Client: What is the target, and how does the starting design sit on it?

Consultant: The target is the C-terminal ligand-binding domain-containing protein of a Streptomyces TetR/AcrR family regulator, and the binder is a nanobody, numbered sequentially along its chain.

Target: MDPAEIDTGSLRGDFHAMAVREDDCSMEQDTALMRSLVMAVHNSPELLQEFREWLIEPEMAEINKVLQRAVERGEIRADNPAIEYVLHMMLGAFVARNLIDGLPPTQEFLLSYVNAVVLPALGA

Starting binder: EVQLVESGGGTVQPGGSLRLSCEVSGTKVLLIRVGWDRQAPGKQRELVATIYIDGTIEYADSVKGRFAISRDKDKNTVYLEMNNLKPEDTAVYYCDVTHLSILPGRFLRSWGQGTQVTVSS

Predicted complex (target, then binder):
Amino acid sequence: MDPAEIDTGSLRGDFHAMAVREDDCSMEQDTALMRSLVMAVHNSPELLQEFREWLIEPEMAEINKVLQRAVERGEIRADNPAIEYVLHMMLGAFVARNLIDGLPPTQEFLLSYVNAVVLPALGA
Amino acid sequence: EVQLVESGGGTVQPGGSLRLSCEVSGTKVLLIRVGWDRQAPGKQRELVATIYIDGTIEYADSVKGRFAISRDKDKNTVYLEMNNLKPEDTAVYYCDVTHLSILPGRFLRSWGQGTQVTVSS
């Protein structure tokens, strides 16, 4: 895993980096694995605890760093109520794409979603 | 930061056995897809065995019935038991993980440094 911090100098750039992959991994297969994991945790309190501790909390921390830099740059307001829902929006779109449209969450889809939904919700 | 430490390689005679280990840190083996790849000299890297989050296991046809993948959640370690080894199994073996993320741009594959397996004829 690359622990490198996402910091492109702008909120838009940072969120685009979160939504777009450059590696040669199969995004369709990996998104199916994440969807399977998300569904599995609903039926297992022990797995949900691991999922929250080892996946959710670290990713929330990274998003908070991105958002805090954007607040410091004046791109979003510190009291914007959407800040606490950013991960909910990203996970929701990612999981729901296949259910709603019968298609995988491609890079193009996720980038469009960020531009149309996540950034406007943050006032950016 | 996820780190992978492979061990257990070595030299054996045809028909012999080895057990490879992949110790995982920075995440939990139950939250990732883990596999073993190998690369022989002059060949492309190939997937040998995979264990998915739900415990489903897949093997390459060339090793089916001879290799067994497993994981130990208490030691956070993945194993590859290799039996009835053949000269064509000679390769560098890599522990391979898919780091699942809610943020799709952060889906990453990581590999260890590899461990050499040599089956001398």

Every structure and outcome here comes from computational prediction, not measurement. The binder's CDR1 and CDR2 rest against helical target residues, including L33, L37, F51 and W54. CDR3 reaches a hydrophobic patch around target L55, L87, L91 and F94, and hydrogen-bonds to target E59. Each round alters the template, meaning the best design so far.

Client: What do K28N and L100I do to the binder?

Consultant: They are predicted to impair binding. N28 hydrogen-bonds to target E50, and I100 adds target L37 and L55 to its contacts. However, binder K73 loses its salt bridge to target E46, and binder I102 its backbone hydrogen bond to E59. Those losses may outweigh the gains, and the starting design remains the template.

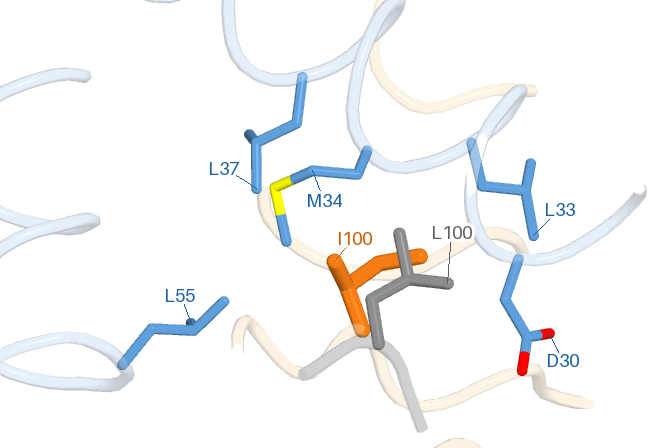
L100I among target D30, L33, M34, L37 and L55, with the old side chain gray, the new one orange and target residues blue. The close-ups each come from a single predicted structure, whose polar contacts are dashed; the discussion ignores those that don't recur across predictions.

Client: What about L31F with S110P?

Consultant: The pair is predicted to be harmful and is dropped. In CDR1, L31 nestles among target L37, E50, F51 and W54, whereas F31 finds no stable contact. The rigid ring may fit poorly there. Binder position 110 has little contact to lose.

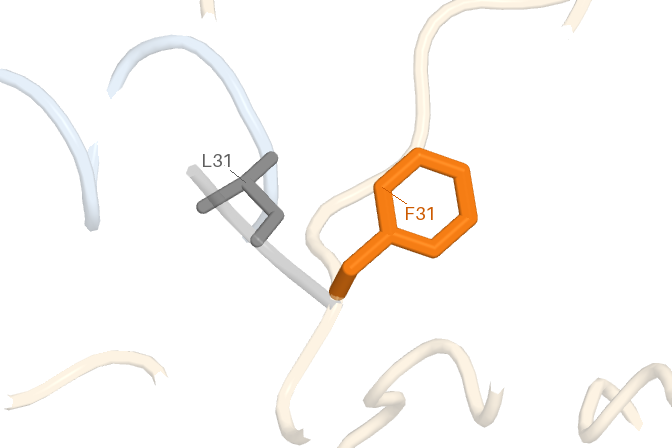
L31F, with the old binder laid onto the new pose and no target residue close enough to draw.

Client: And L30Y with Y52S?

Consultant: These are predicted to be deleterious, so the template stays. Binder Y30 gives up leucine's contact with target L47, and the small S52 in CDR2 only grazes target L33. Either loss of hydrophobic contact could be responsible.

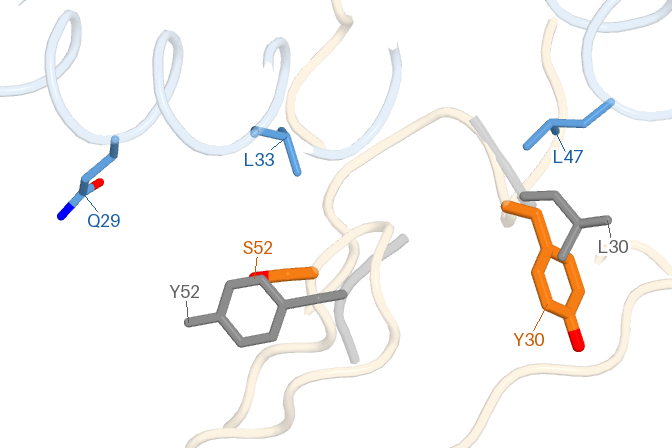
Y52S and L30Y with target Q29, L33 and L47.

Client: How do F107H and R109F fare?

Consultant: They are predicted to impair binding and are discarded. In CDR3, F107 lies against target R21, D30, T31 and F94. Histidine hydrogen-bonds to R21 and D30 but leaves F94, suggesting that polar bonds do not replace the aromatic packing. Neither residue at binder position 109 holds a contact.

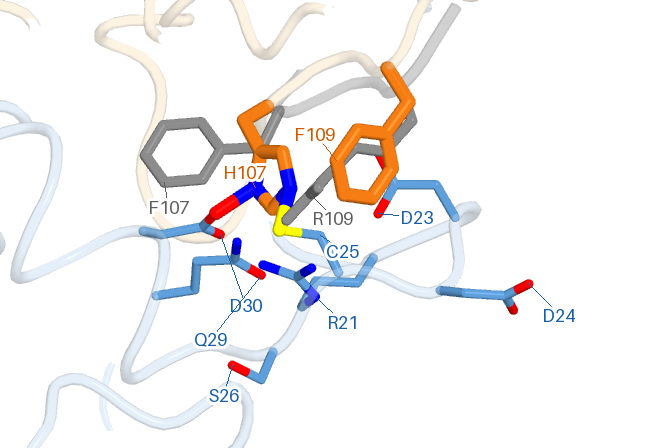
F107H and R109F near target R21, Q29 and D30.

Client: What happens with L31G and Y52V?

Consultant: This round is predicted to be harmful, and neither change is kept. Lacking a side chain, binder G31 merely brushes target W54, while V52 scarcely reaches target L33. Both changes remove nonpolar surface, which plausibly loosens the fit.

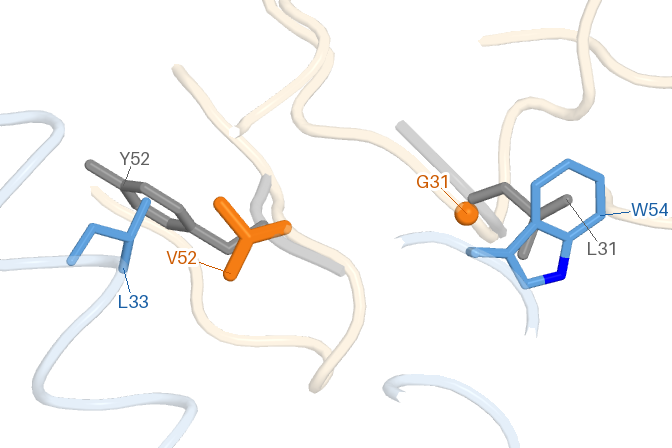
L31G and Y52V with target L33 and W54, the old binder laid onto the new pose.

Client: And S101L with R106L?

Consultant: They are predicted to be severely deleterious and are rejected. In the template's CDR3, S101 hydrogen-bonds to target E59 and R106 lies against target I6. Leucine's side chain cannot make that bond, but the variant has no reliable pose, so the cause is uncertain.

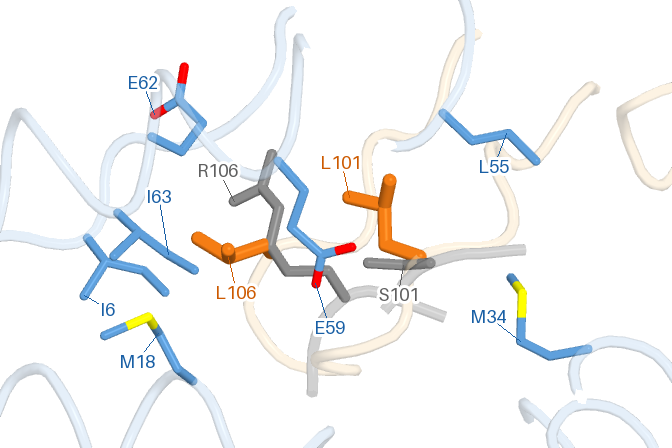
R106L and S101L with target I6, M18, E59 and E62.

Client: What do G26N and I53Y bring?

Consultant: Together they are predicted to impair binding, leaving the template as it is. Binder N26 makes no lasting contact. Y53 retains isoleucine's contact with target L37, adds L33 and L47, and hydrogen-bonds to S36. Yet the binder shifts, and its L31 leaves target E50 and F51. The larger ring may gain contacts at its neighbors' expense.

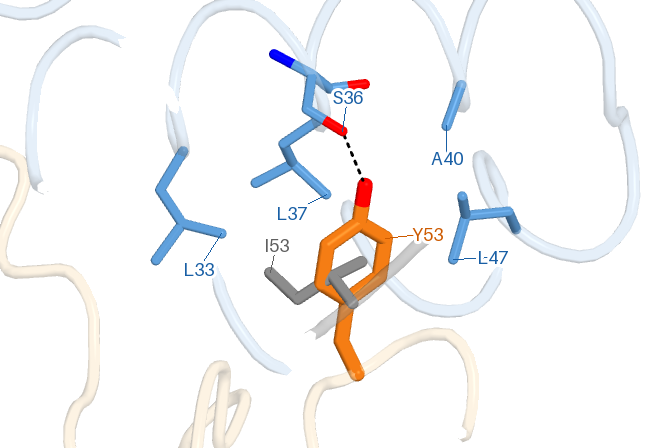
I53Y with target L33, S36, L37, A40 and L47.

Client: How about T27V and I102V?

Consultant: The pair is predicted to be harmful and is set aside. Binder position 27 loses only a faint touch on target W54. V102, a carbon shorter than isoleucine, keeps target L55, L87 and L91 but loses F51, I56 and the backbone bond to E59, and the pose moves. Valine may underfill this patch.

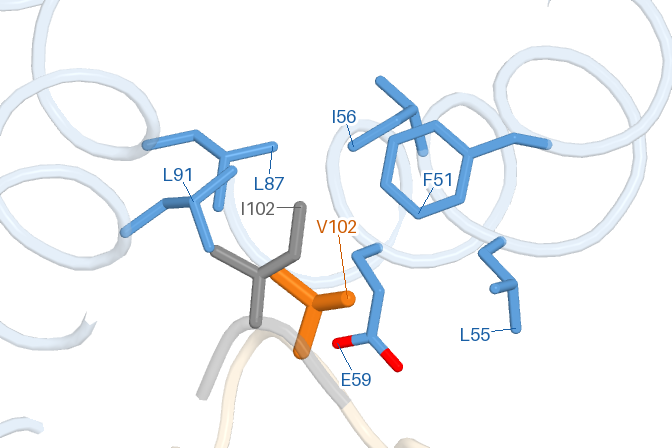
I102V with target F51, L55, I56, E59, L87 and L91.

Client: What comes of Y52L and H99R?

Consultant: They are predicted to improve binding, and both enter the template. Binder L52 still packs against target L33, which serine and valine hardly reach. R99 only skims target P3 and E59, while binder R106 gains a salt bridge to target E62. That bridge may help, though neither change can be credited alone.

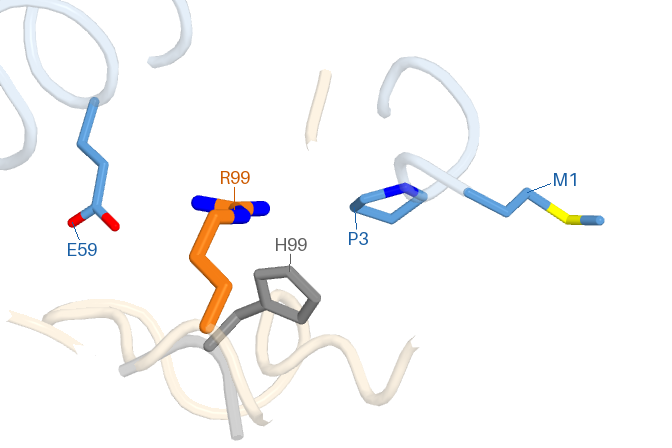
H99R near target M1, P3 and E59.

Client: And G26H with R106T?

Consultant: This round is predicted to be neutral, so the template stands. Binder H26 has no steady partner, and T106 gives up arginine's contacts with target P3, A4, I6 and E62. As the pose shifts, binder L30 and I32 gain hydrophobic contacts that may compensate. The salt bridge therefore looks dispensable.

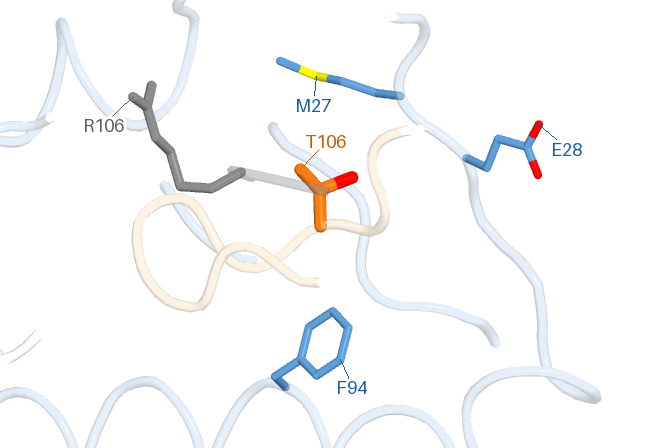
R106T with target M27, E28 and F94, the old binder laid onto the new pose.

Client: What about R106K and L108S?

Consultant: These are predicted to be deleterious and are not kept. Binder K106 preserves the bridge to target E62 but loses I6. S108 abandons leucine's packing against target M1, D2 and P3. A weaker hold on the target's N-terminus may be the cost.

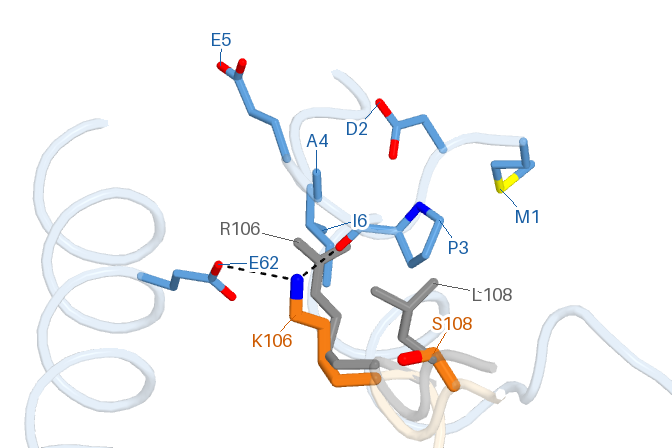
R106K and L108S with target M1, D2, P3, I6 and E62.

Client: How do S101G and G105D turn out?

Consultant: They are predicted to impair binding severely, and both are dropped. Binder G101 loses serine's hydrogen bond to target E59, D105 loses glycine's backbone bond with target M18, and the binder moves. Removing one glycine and adding another could reshape CDR3, since glycine permits backbone angles that other residues resist.

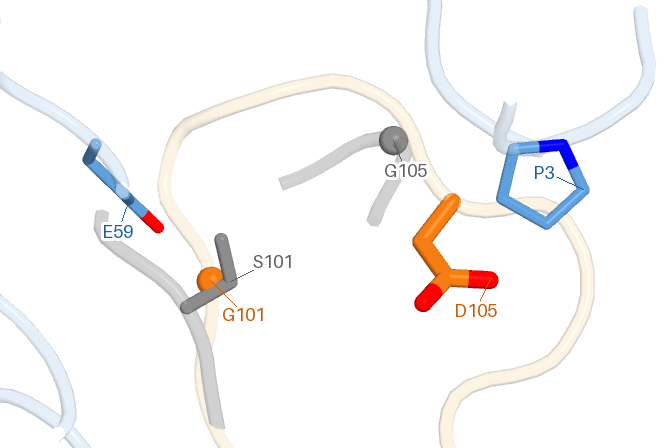
G105D and S101G with target P3 and E59, the old binder laid onto the new pose.

Client: And R33A with P104L?

Consultant: The pair is predicted to be beneficial and joins the template. Binder A33 largely withdraws from target L33. L104 trades proline's contacts with target A19, M27, F94 and L110 for P3 and M18. The pose shifts, and binder L100 reaches target L55 and F94. Replacing the rigid proline may let CDR3 settle better, though the arginine's removal could also matter.

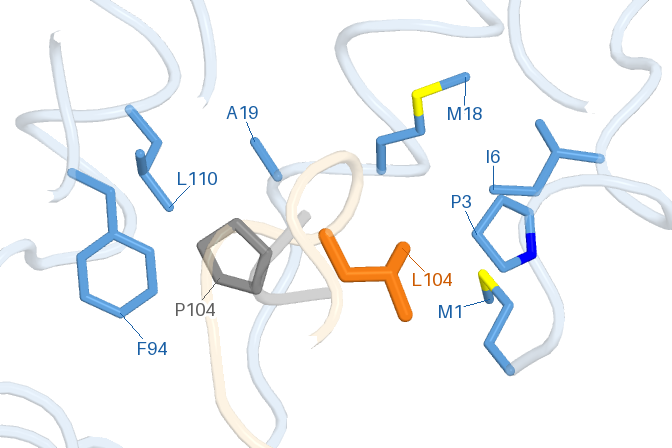
P104L with target P3, M18, A19, F94 and L110.

Client: What do I102L and L104A do?

Consultant: They are predicted to be harmful, so the template holds. Binder L102 keeps most of isoleucine's contacts but loses target M90, and A104 is too short to pack firmly on target P3 and M18. Binder G105 and R106 also lose hydrogen bonds to target R21 and V20. Poorer filling at either site might loosen the loop.

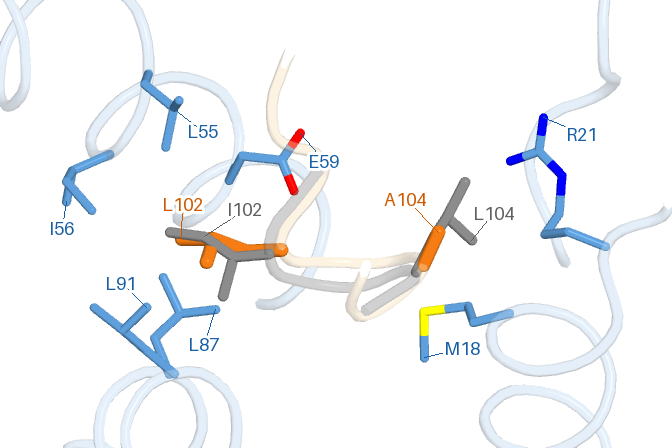
I102L and L104A with target M18, R21, L55, E59, L87 and L91.

Client: How about I53V and T98S?

Consultant: These are predicted to be helpful, and the template takes both. Binder V53 stays on target L37 and exchanges S36 for A40, while binder L52 picks up S36. Position 98 only brushes target L33 either way. A compact residue at 53 may seat CDR2 better, consistent with the tyrosine result, though neither round isolates it.

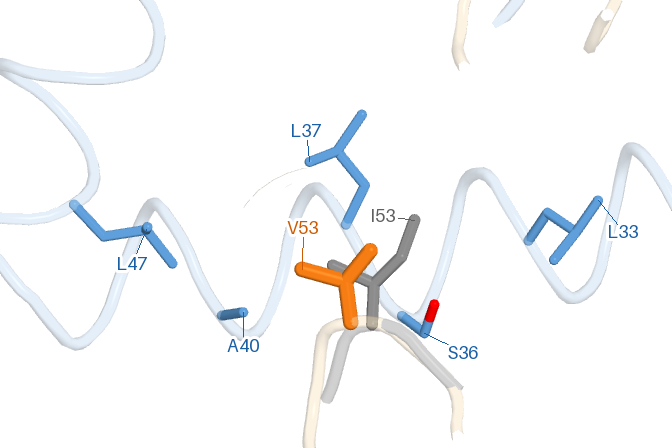
I53V with target L33, S36, L37, A40 and L47.

Client: And L100K with R106N?

Consultant: They are predicted to be strongly deleterious and are rejected. The template's L100 sits among target M34, L37, L55 and F94, and its R106 contacts target V20 and R21. Burying lysine's charge in that oily patch is a likely problem, but no dependable pose emerges to support this.

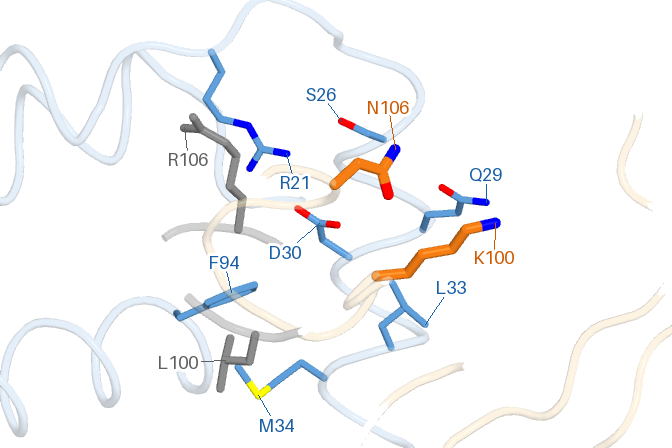
L100K and R106N with target R21, L33, M34 and F94, the variant laid onto the earlier design's pose.

Client: What happens with L31D and L103I?

Consultant: This pair is predicted to be very harmful and is discarded. Binder D31 loses all of leucine's contacts, with target L47, E50, F51 and W54. A carboxylate probably suits neither those hydrophobic groups nor the acidic E50. Binder I103 keeps its backbone bond to target E59, and loses L87 while gaining M18.

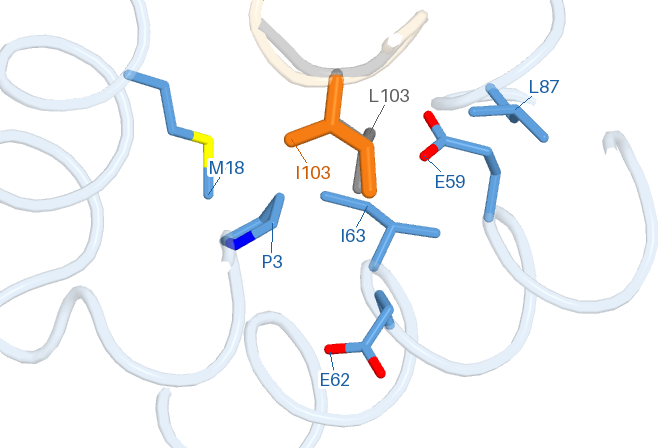
L103I with target P3, M18, E59, E62, I63 and L87.

Client: Which design is best overall?

Consultant: The one carrying R33A, Y52L, I53V, T98S, H99R and P104L. It is predicted to bind far better than the start, with a confidently modelled interface.

Final binder: EVQLVESGGGTVQPGGSLRLSCEVSGTKVLLIAVGWDRQAPGKQRELVATILVDGTIEYADSVKGRFAISRDKDKNTVYLEMNNLKPEDTAVYYCDVSRLSILLGRFLRSWGQGTQVTVSS

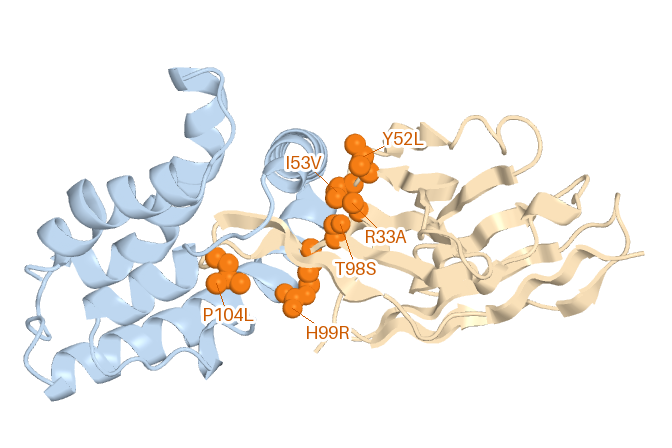
The final complex, with the target pale blue, the binder pale orange and side chains that differ from the start as orange spheres.

Client: So what does this target want from a binder?

Consultant: The predictions favor well-fitted hydrophobic side chains, though paired changes leave each preference an inference. In CDR1, that means leucine at 31 against target L47, F51 and W54. In CDR2, it means leucine at 52 and a compact valine at 53, beside target S36, L37 and A40.

CDR3 carries most of the interface. Binder L100, I102 and F107 cover the patch spanning target M34, L55, L87, M90, L91 and F94, while binder L103 and L104 reach target I63 and M18, respectively. The backbone at binder positions 102 and 103 hydrogen-bonds to target E59. Keeping the binder's S101 and G105 is also favored.

The predictions disfavor charge at binder positions 31 and 100, glycine or a ring at 31, tyrosine at 53, very small residues at 52 or 104, and even conservative swaps at 102. They also caution against gaining hydrogen bonds at the cost of hydrophobic packing.